Substitutions in a minibinder against bacterial peptidyl-tRNA hydrolase

The target is a bacterial peptidyl-tRNA hydrolase, with the sequence: MSKLITITRQDLPIGYQIAQCCHSVADFAYYQPELFKYWRENSNYKICLSVKDEQSLIKLHKKLIDKGAQVVAFIEPDLQNQMTAITFYGTPEYQKVTSYLPLAGKQLNHNIL

The starting minibinder has the sequence: GLIGKIESLLKKAFAEAEKLMGYAYGGKLEKAEEQYEIVDKLWDEIAAKLLKLYNSINGNEEDEKAYYYLAGQLMEVDDYLDEAKKLIEKLAAQ

Modelled complex:
């Protein structure tokens, strides 16, 4: 079953993670409106995952693009134009490469940022 | 423990990935396809155990560091799978 997948950063405060995920989904709807409509009308399943930091997110963004996924990145002006979240239409194939990632909404390292 | 098991599976995954690359660069399509599935199944098993490790960290800094290090190694295995897939697709198209 395909899902709309958003990936944010564990080094952000949890409230910020929520906002960045929302921004990224909004950007996906804006830049990929036909794919967003297709997702909304068919599965409508959503999952938000997380990676350690910006470098991990940039790496994963590149890997997903190289695999052929339509990935939309949110660039946060308030964080010096850092990438804070990405959203893509997660077919079962693309879900596989994110299968080891935990859910968003946890901050493991108090001294990161 | 779980970290030790993940480490052992990663060691095996890298060894099997090396065989995969040998078959793929050597033009041995059927063997490369079979070996791809072996590495892919190891990848899936490791990924599941890594998620379990993450969920068990509970503030332990050593387990946290282990998770990130081992996850990085798993992504290296995926790099081999990606490269091999491209080679296999080229061979199959001949």
């Amino acid at each position: 079953m395909s899902k709309l997948i958003t990936i944010t950063r564990q080094d952000l405060p949890i409230g910020y993670q929520i906002a960045q995920c929302c921004h990224s989904v909004a950007d996906f709807a804006y830049y990929q409106p036909e794919l967003f409509k297709y997702w909304r009308e068919n599965s409508n399943y959503k999952i938000c995952l997380s990676v350690k930091d910006e470098q991990s997110l940039i790496k994963l963004h590149k890997k997903l693009i190289d695999k052929g996924a339509q990935v939309v990145a949110f660039i946060e002006p308030d964080l010096q134009n850092q990438m804070t979240a990405i959203t893509f239409y997660g077919t079962p194939e693309y879900q596989k490469v994110t299968s080891y990632l935990p859910l968003a909404g946890k901050q493991l390292n108090h001294n990161i940022l | 423990g779980l970290i030790g098991k993940i480490e052992s599976l990663l060691k095996k995954a890298f060894a099997e990935a090396e065989k995969l690359m040998g078959y793929a660069y050597g033009g041995k399509l059927e063997k490369a396809e079979e070996q791809y599935e072996i590495v892919d199944k190891l990848w899936d098993e490791i990924a599941a155990k890594l998620l379990k490790l993450y969920n068990s960290i509970n503030g332990n800094e050593e387990d946290e560091k282990a998770y990130y290090y081992l996850a990085g190694q798993l992504m290296e295995v995926d790099d081999y799978l990606d490269e091999a897939k491209k080679l296999i697709e080229k061979l199959a198209a001949q």

All structures here are models, and every effect on binding is a prediction drawn from them, not a measurement.

In the first round, L51V+D79Y likely loses heavily on binding against the starting design, which remains the template. Leu51, in the binder's second helix, lies against the target's Tyr100 and Pro102, whereas the shorter valine reaches only Tyr100. In the third helix, tyrosine gives up the salt bridge from Asp79 to the target's Lys63 and finds no lasting partner. Salt bridges from the binder's Asp78 and Lys85 also disappear, and either substitution could be responsible.

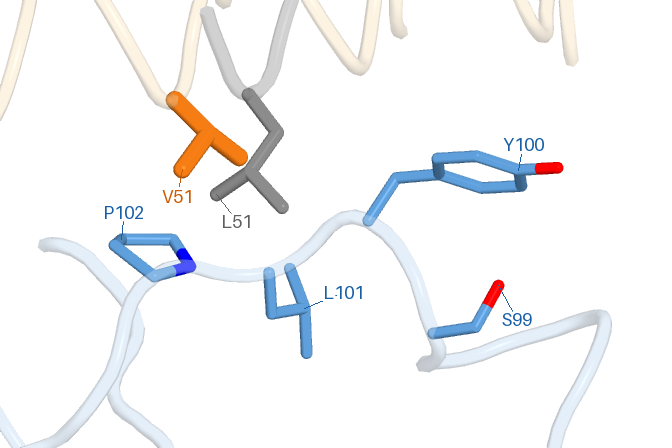
L51V beside target Tyr100 and Pro102, with the old side chain gray, the new one orange and target residues blue. In every panel, a dashed line is a polar contact in that particular model; the text follows the consensus of the predictions, so the two can differ.

L51F+Y68H is predicted to leave the binder much poorer than the template. Phenylalanine, like valine, keeps the target's Tyr100 but misses Pro102, suggesting that shape matters as well as size at position 51. In the third helix, histidine still touches the target's Lys52 but lacks the hydrogen bond that Tyr68 makes to the target's Gln10. The two costs cannot be separated.

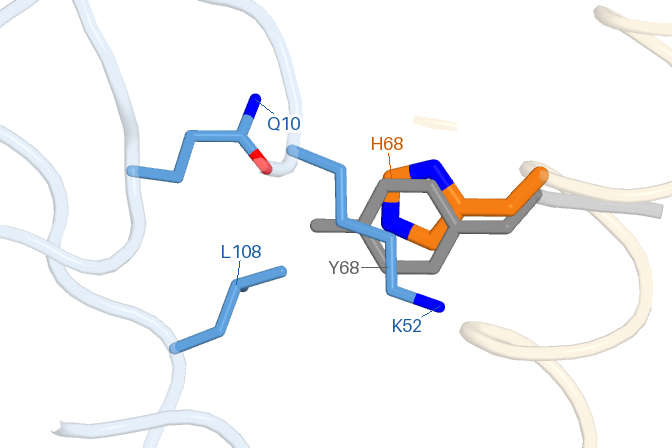
Y68H with target Gln10, Lys52 and Leu108.

In comparison to the template, the binder carrying A24V+M75F shows a gain in predicted affinity, and it becomes the new template. Position 24, in the first helix, has no stable contact with the target before or after. In the third helix, Met75 touches the target's Lys63 and Tyr100, while Phe75 rests against Lys59, Leu60 and Lys63. A leucine and the hydrocarbon stems of lysines make a good seat for an aromatic ring. This plausibly explains the gain, although Val24 may contribute.

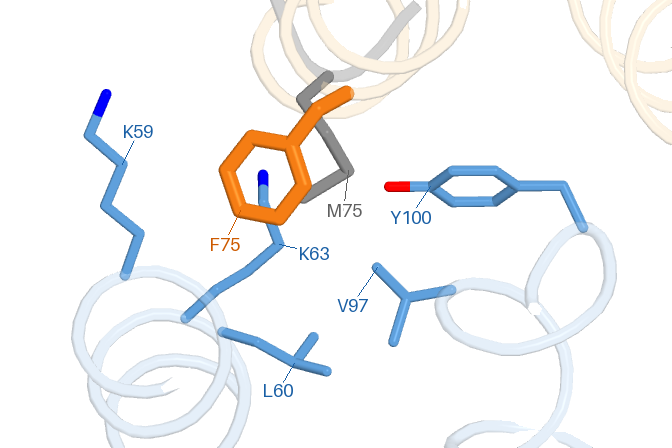
M75F among target Lys59, Leu60, Lys63, Val97 and Tyr100.

The computed effect of A71I+D79H on binding is strongly negative. Ala71, in the third helix, sits against the target's Tyr100, a contact that the larger isoleucine fails to keep. His79 does not replace the salt bridge to the target's Lys63. The binder's Phe75, between the substituted positions, also leaves its seat, so the disturbance appears to spread along the helix.

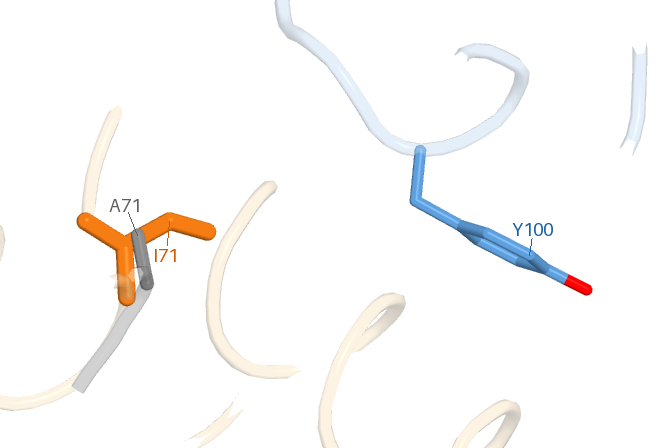
A71I next to target Tyr100.

With Y54D, the modeled association with the target seems to hold about level, and the template is retained. Tyr54, in the second helix, spreads across the target's Gln10, Pro102, Lys106 and Leu108. Aspartate keeps the Pro102 contact and forms a salt bridge to Lys106. Either the charge pair compensates for the lost ring, or the ring contributes less than its reach suggests.

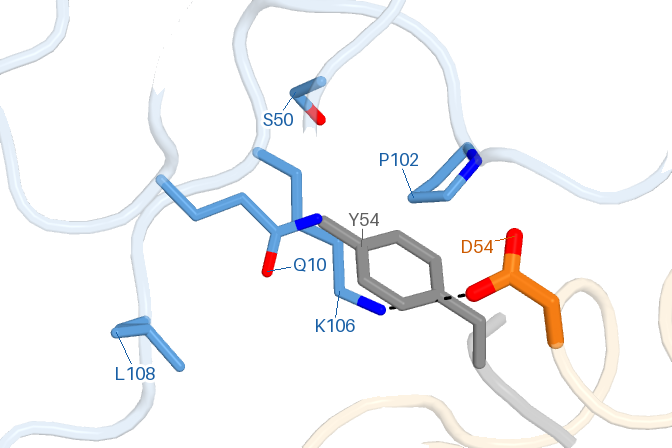
Y54D with target Gln10, Pro102, Lys106 and Leu108.

Against the template, L50M+E64D likely loses on binding. Methionine turns the marginal contact of Leu50, in the second helix, into a firmer one with the target's Tyr100, but the binder's Ala71 loses touch with that ring. In the third helix, Glu64 only grazes the target's Leu108 and Asn109, and the shorter aspartate falls away from both. Closer packing at one position may have come at another's expense.

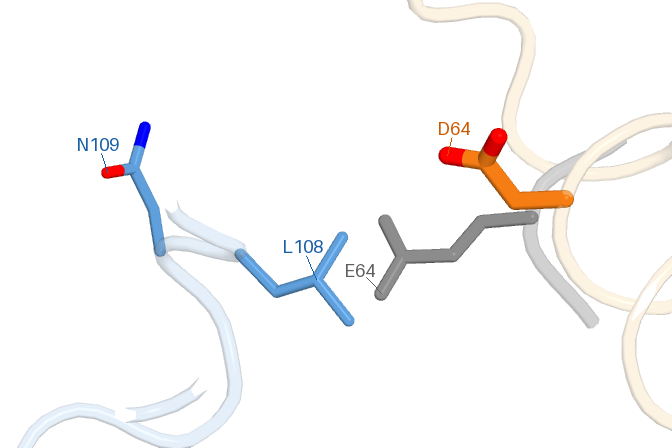
E64D near target Leu108 and Asn109.

E64A+Y68D is predicted to leave the binder poorer than the template. Alanine removes the faint contacts of Glu64. Asp68 forms a salt bridge with the target's Lys52, but gives up the tyrosine's hydrogen bond to Gln10 and its contact with Leu108. The new charge pair appears insufficient to pay for these losses, perhaps because such pairs are worth little when exposed to water.

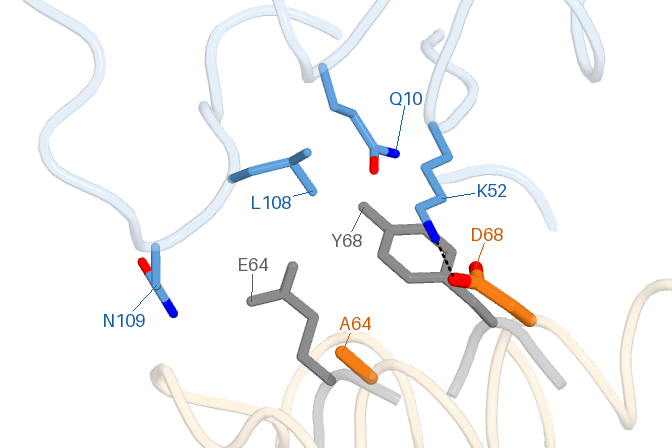
Y68D+E64A with target Gln10, Lys52, Leu108 and Asn109.

The binder carrying W43F shows a gain in predicted affinity over the template and takes its place. Trp43, in the second helix, lies across the target's Lys96, Val97 and Tyr100, and phenylalanine keeps Lys96 and Tyr100 while releasing Val97. The smaller ring may fit more comfortably, but the contacts alone do not explain the improvement.

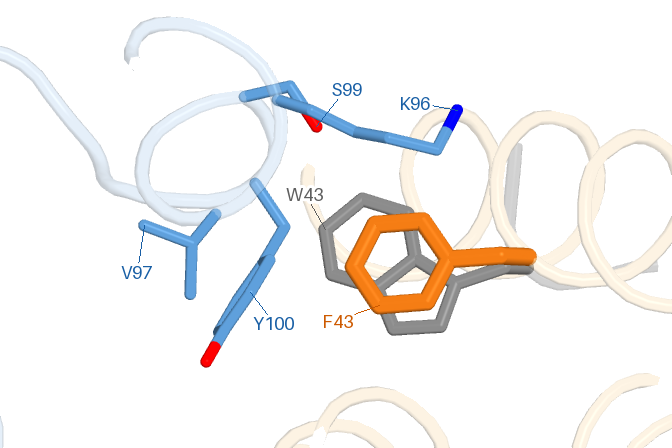
W43F beside target Lys96, Val97 and Tyr100.

The modeled effect of F75T+D79N on binding is strongly negative. Threonine abandons the target's Lys59, Leu60 and Lys63 for a hydrogen bond to Tyr100, and asparagine reduces the Lys63 salt bridge to a hydrogen bond. The binder's Ala71 also loses the target's Tyr100, and Asp78 loses Lys67 and Val97. Hydrogen bonds seem a poor exchange for nonpolar cover and complementary charge here.

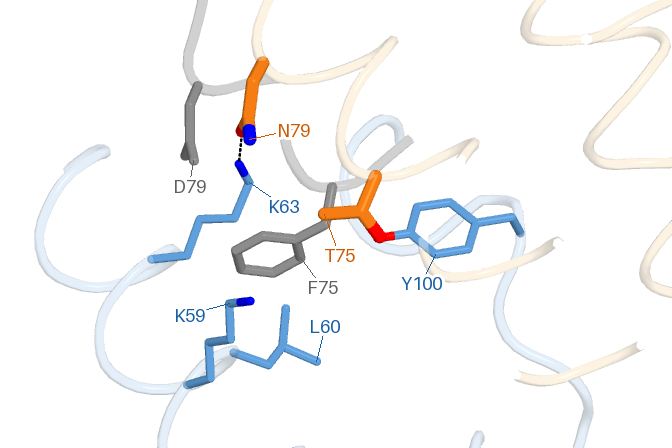
F75T+D79N with target Lys59, Leu60, Lys63 and Tyr100.

With F43E, the predicted association seems to deteriorate relative to the template. A glutamate might seem a natural partner for the target's Lys96, yet it forms no salt bridge and merely brushes Val97. The ring's contacts with Lys96 and Tyr100 are gone. Position 43 appears to serve the lysine's hydrocarbon stem rather than its charged tip.

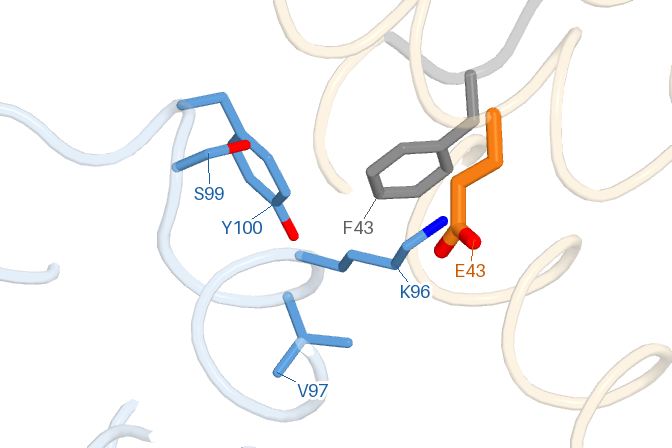
F43E near target Lys96, Val97 and Tyr100.

Against the template, E61P+F75M likely loses on binding. Position 61, early in the third helix, makes no lasting target contact as glutamate or proline. Methionine at position 75 keeps the target's Lys63 but lets go of Lys59 and Leu60. This agrees with the earlier gain that accompanied phenylalanine, though proline could also alter the backbone.

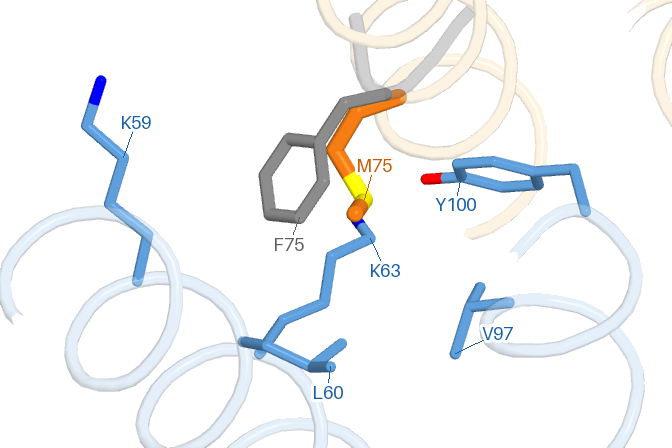
F75M among target Lys59, Leu60, Lys63, Val97 and Tyr100.

L74T+D78M, both in the third helix, is predicted to leave the binder poorer than the template. Threonine preserves the contact of Leu74 with the target's Tyr100. Methionine lies against the target's Lys63, Lys96 and Val97, but cannot reproduce the salt bridges from Asp78 to Lys63 and Lys67. The binder's Lys85 also loses its pairing with the target's Glu93. Lost charge pairing is a reasonable explanation, though threonine's share is unknown.

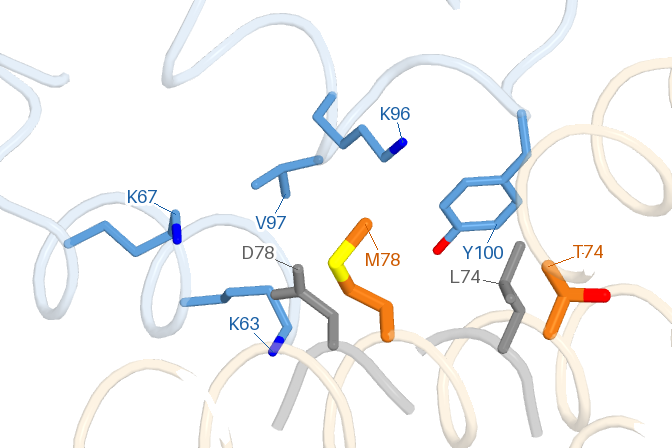
D78M+L74T with target Lys63, Lys67, Lys96, Val97 and Tyr100.

In comparison to the template, the binder carrying F75Q shows a large loss of predicted affinity. Like threonine, glutamine hydrogen-bonds to the target's Tyr100 and vacates the patch formed by Lys59, Leu60 and Lys63. The binder's Ala71 and Asp78 again lose contacts. Because this substitution stands alone, it shows that replacing the ring with a polar side chain is enough to unsettle the surrounding modeled interface.

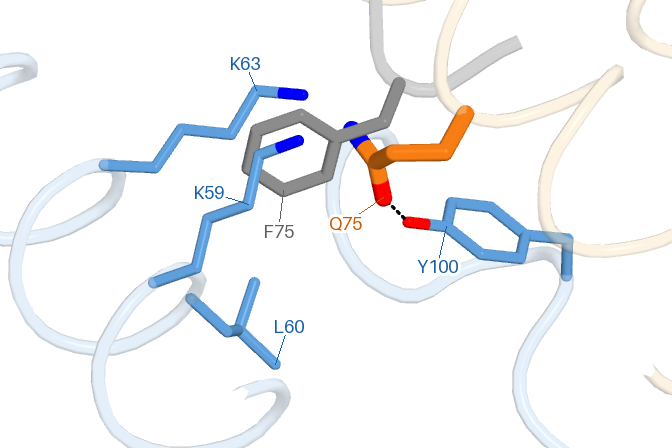
F75Q with target Lys59, Leu60, Lys63 and Tyr100.

The computed effect of A71L on binding is strongly negative. Leucine repeats the behavior of isoleucine, this time with Asp79 intact: contact with the target's Tyr100 vanishes, and the binder's Phe75 lifts off its patch. The likely reason is steric. Alanine's methyl group lets the helix approach closely, and a larger side chain would hold it away.

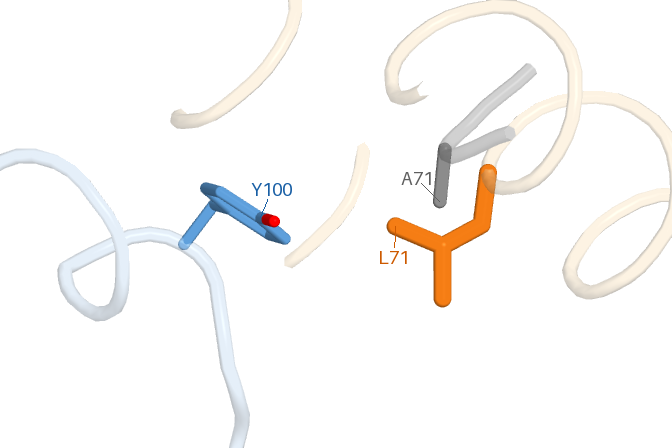
A71L next to target Tyr100.

With D40L, the predicted association seems to deteriorate sharply relative to the template. Asp40, in the second helix, forms a salt bridge with the target's Lys96, while leucine finds no partner. On the third helix, Asp82 loses the target's Lys63 and Lys85 loses Glu93. Such distant losses suggest that Asp40 helps set the position of the whole binder.

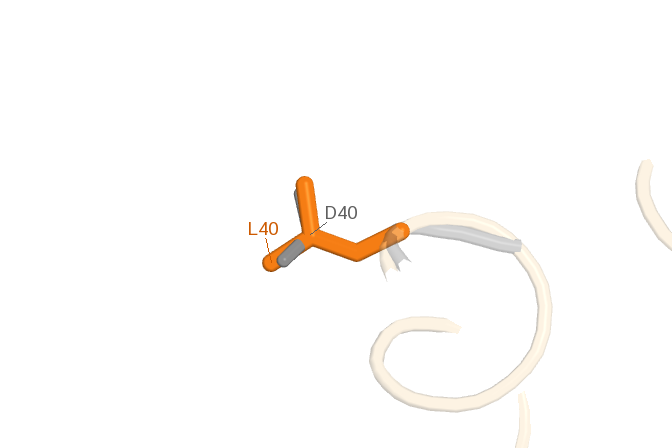
D40L, with the old binder laid onto the new pose and no target residue close enough to be drawn.

Against the template, L51W+D78L likely loses heavily on binding. Leu51 nestles against the target's Tyr100, Leu101 and Pro102, whereas the bulky tryptophan only skims Ser99, Tyr100 and Leu101. Leu78 touches the target's Lys63 and Val97 but forfeits the salt bridges to Lys63 and Lys67. Both changes echo earlier rounds, and neither can be assigned the whole loss.

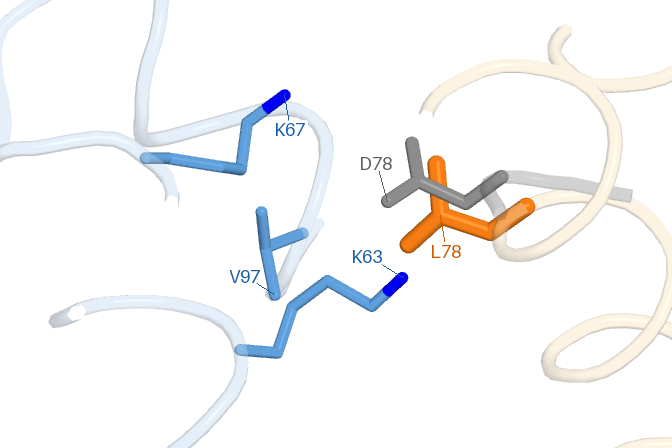
D78L with target Lys63, Lys67 and Val97.

D44N+Y54A is predicted to leave the binder better than the template, and both substitutions are carried forward. In the second helix, asparagine trades the salt bridge from Asp44 to the target's Lys96 for a glancing contact. Alanine keeps the target's Pro102 but releases Gln10 and Lys106. These losses do not explain the gain, and neither substitution is isolated, although the tie with Y54D also suggests that the tyrosine is dispensable.

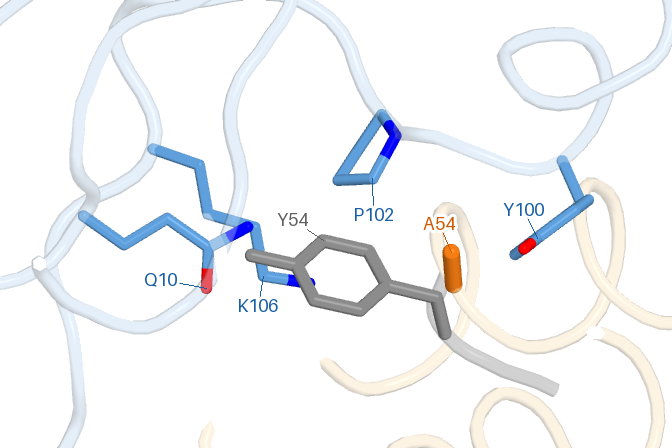
Y54A with target Gln10, Tyr100, Pro102 and Lys106.

The best design overall combines A24V+W43F+D44N+Y54A+M75F. It is predicted to bind far better than the starting design, and its interface is modeled with confidence. Its sequence is: GLIGKIESLLKKAFAEAEKLMGYVYGGKLEKAEEQYEIVDKLFNEIAAKLLKLANSINGNEEDEKAYYYLAGQLFEVDDYLDEAKKLIEKLAAQ

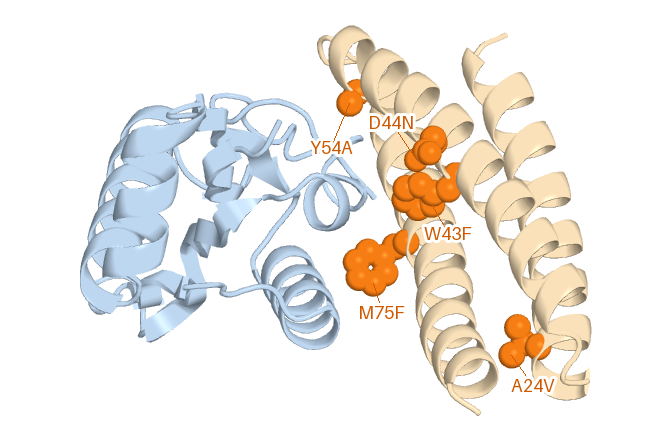
The final complex, with the target pale blue, the binder pale orange and side chains that differ from the start as orange spheres.

The predictions favor a binder whose second and third helices fit closely around the target's Tyr100. Ala47, Leu50, Leu51, Ala71 and Leu74 surround that residue, and Tyr67 hydrogen-bonds to its backbone. Position 71 should stay small, and leucine remains the best-supported choice at 51. Phenylalanine is favored at 75, over the target's Lys59, Leu60 and Lys63, and at 43, against Lys96. Tyrosine at 68 links to the target's Gln10, Lys52 and Leu108, with the binder's Glu64 reaching Asn109.

Around this core, the models favor acidic side chains facing the target's lysines: Asp40 for Lys96, and Asp78, Asp79 and Asp82 for Lys63 and Lys67, with the binder's Lys85 answering Glu93. The evidence is most direct for Asp40, since positions 78 and 79 change only alongside others and 82 and 85 are untested. Positions 44 and 54 appear more permissive. The predictions discourage bulk at 71, polar side chains in place of the rings at 43 and 75, and nonpolar replacements for the aspartates at 40 and 78.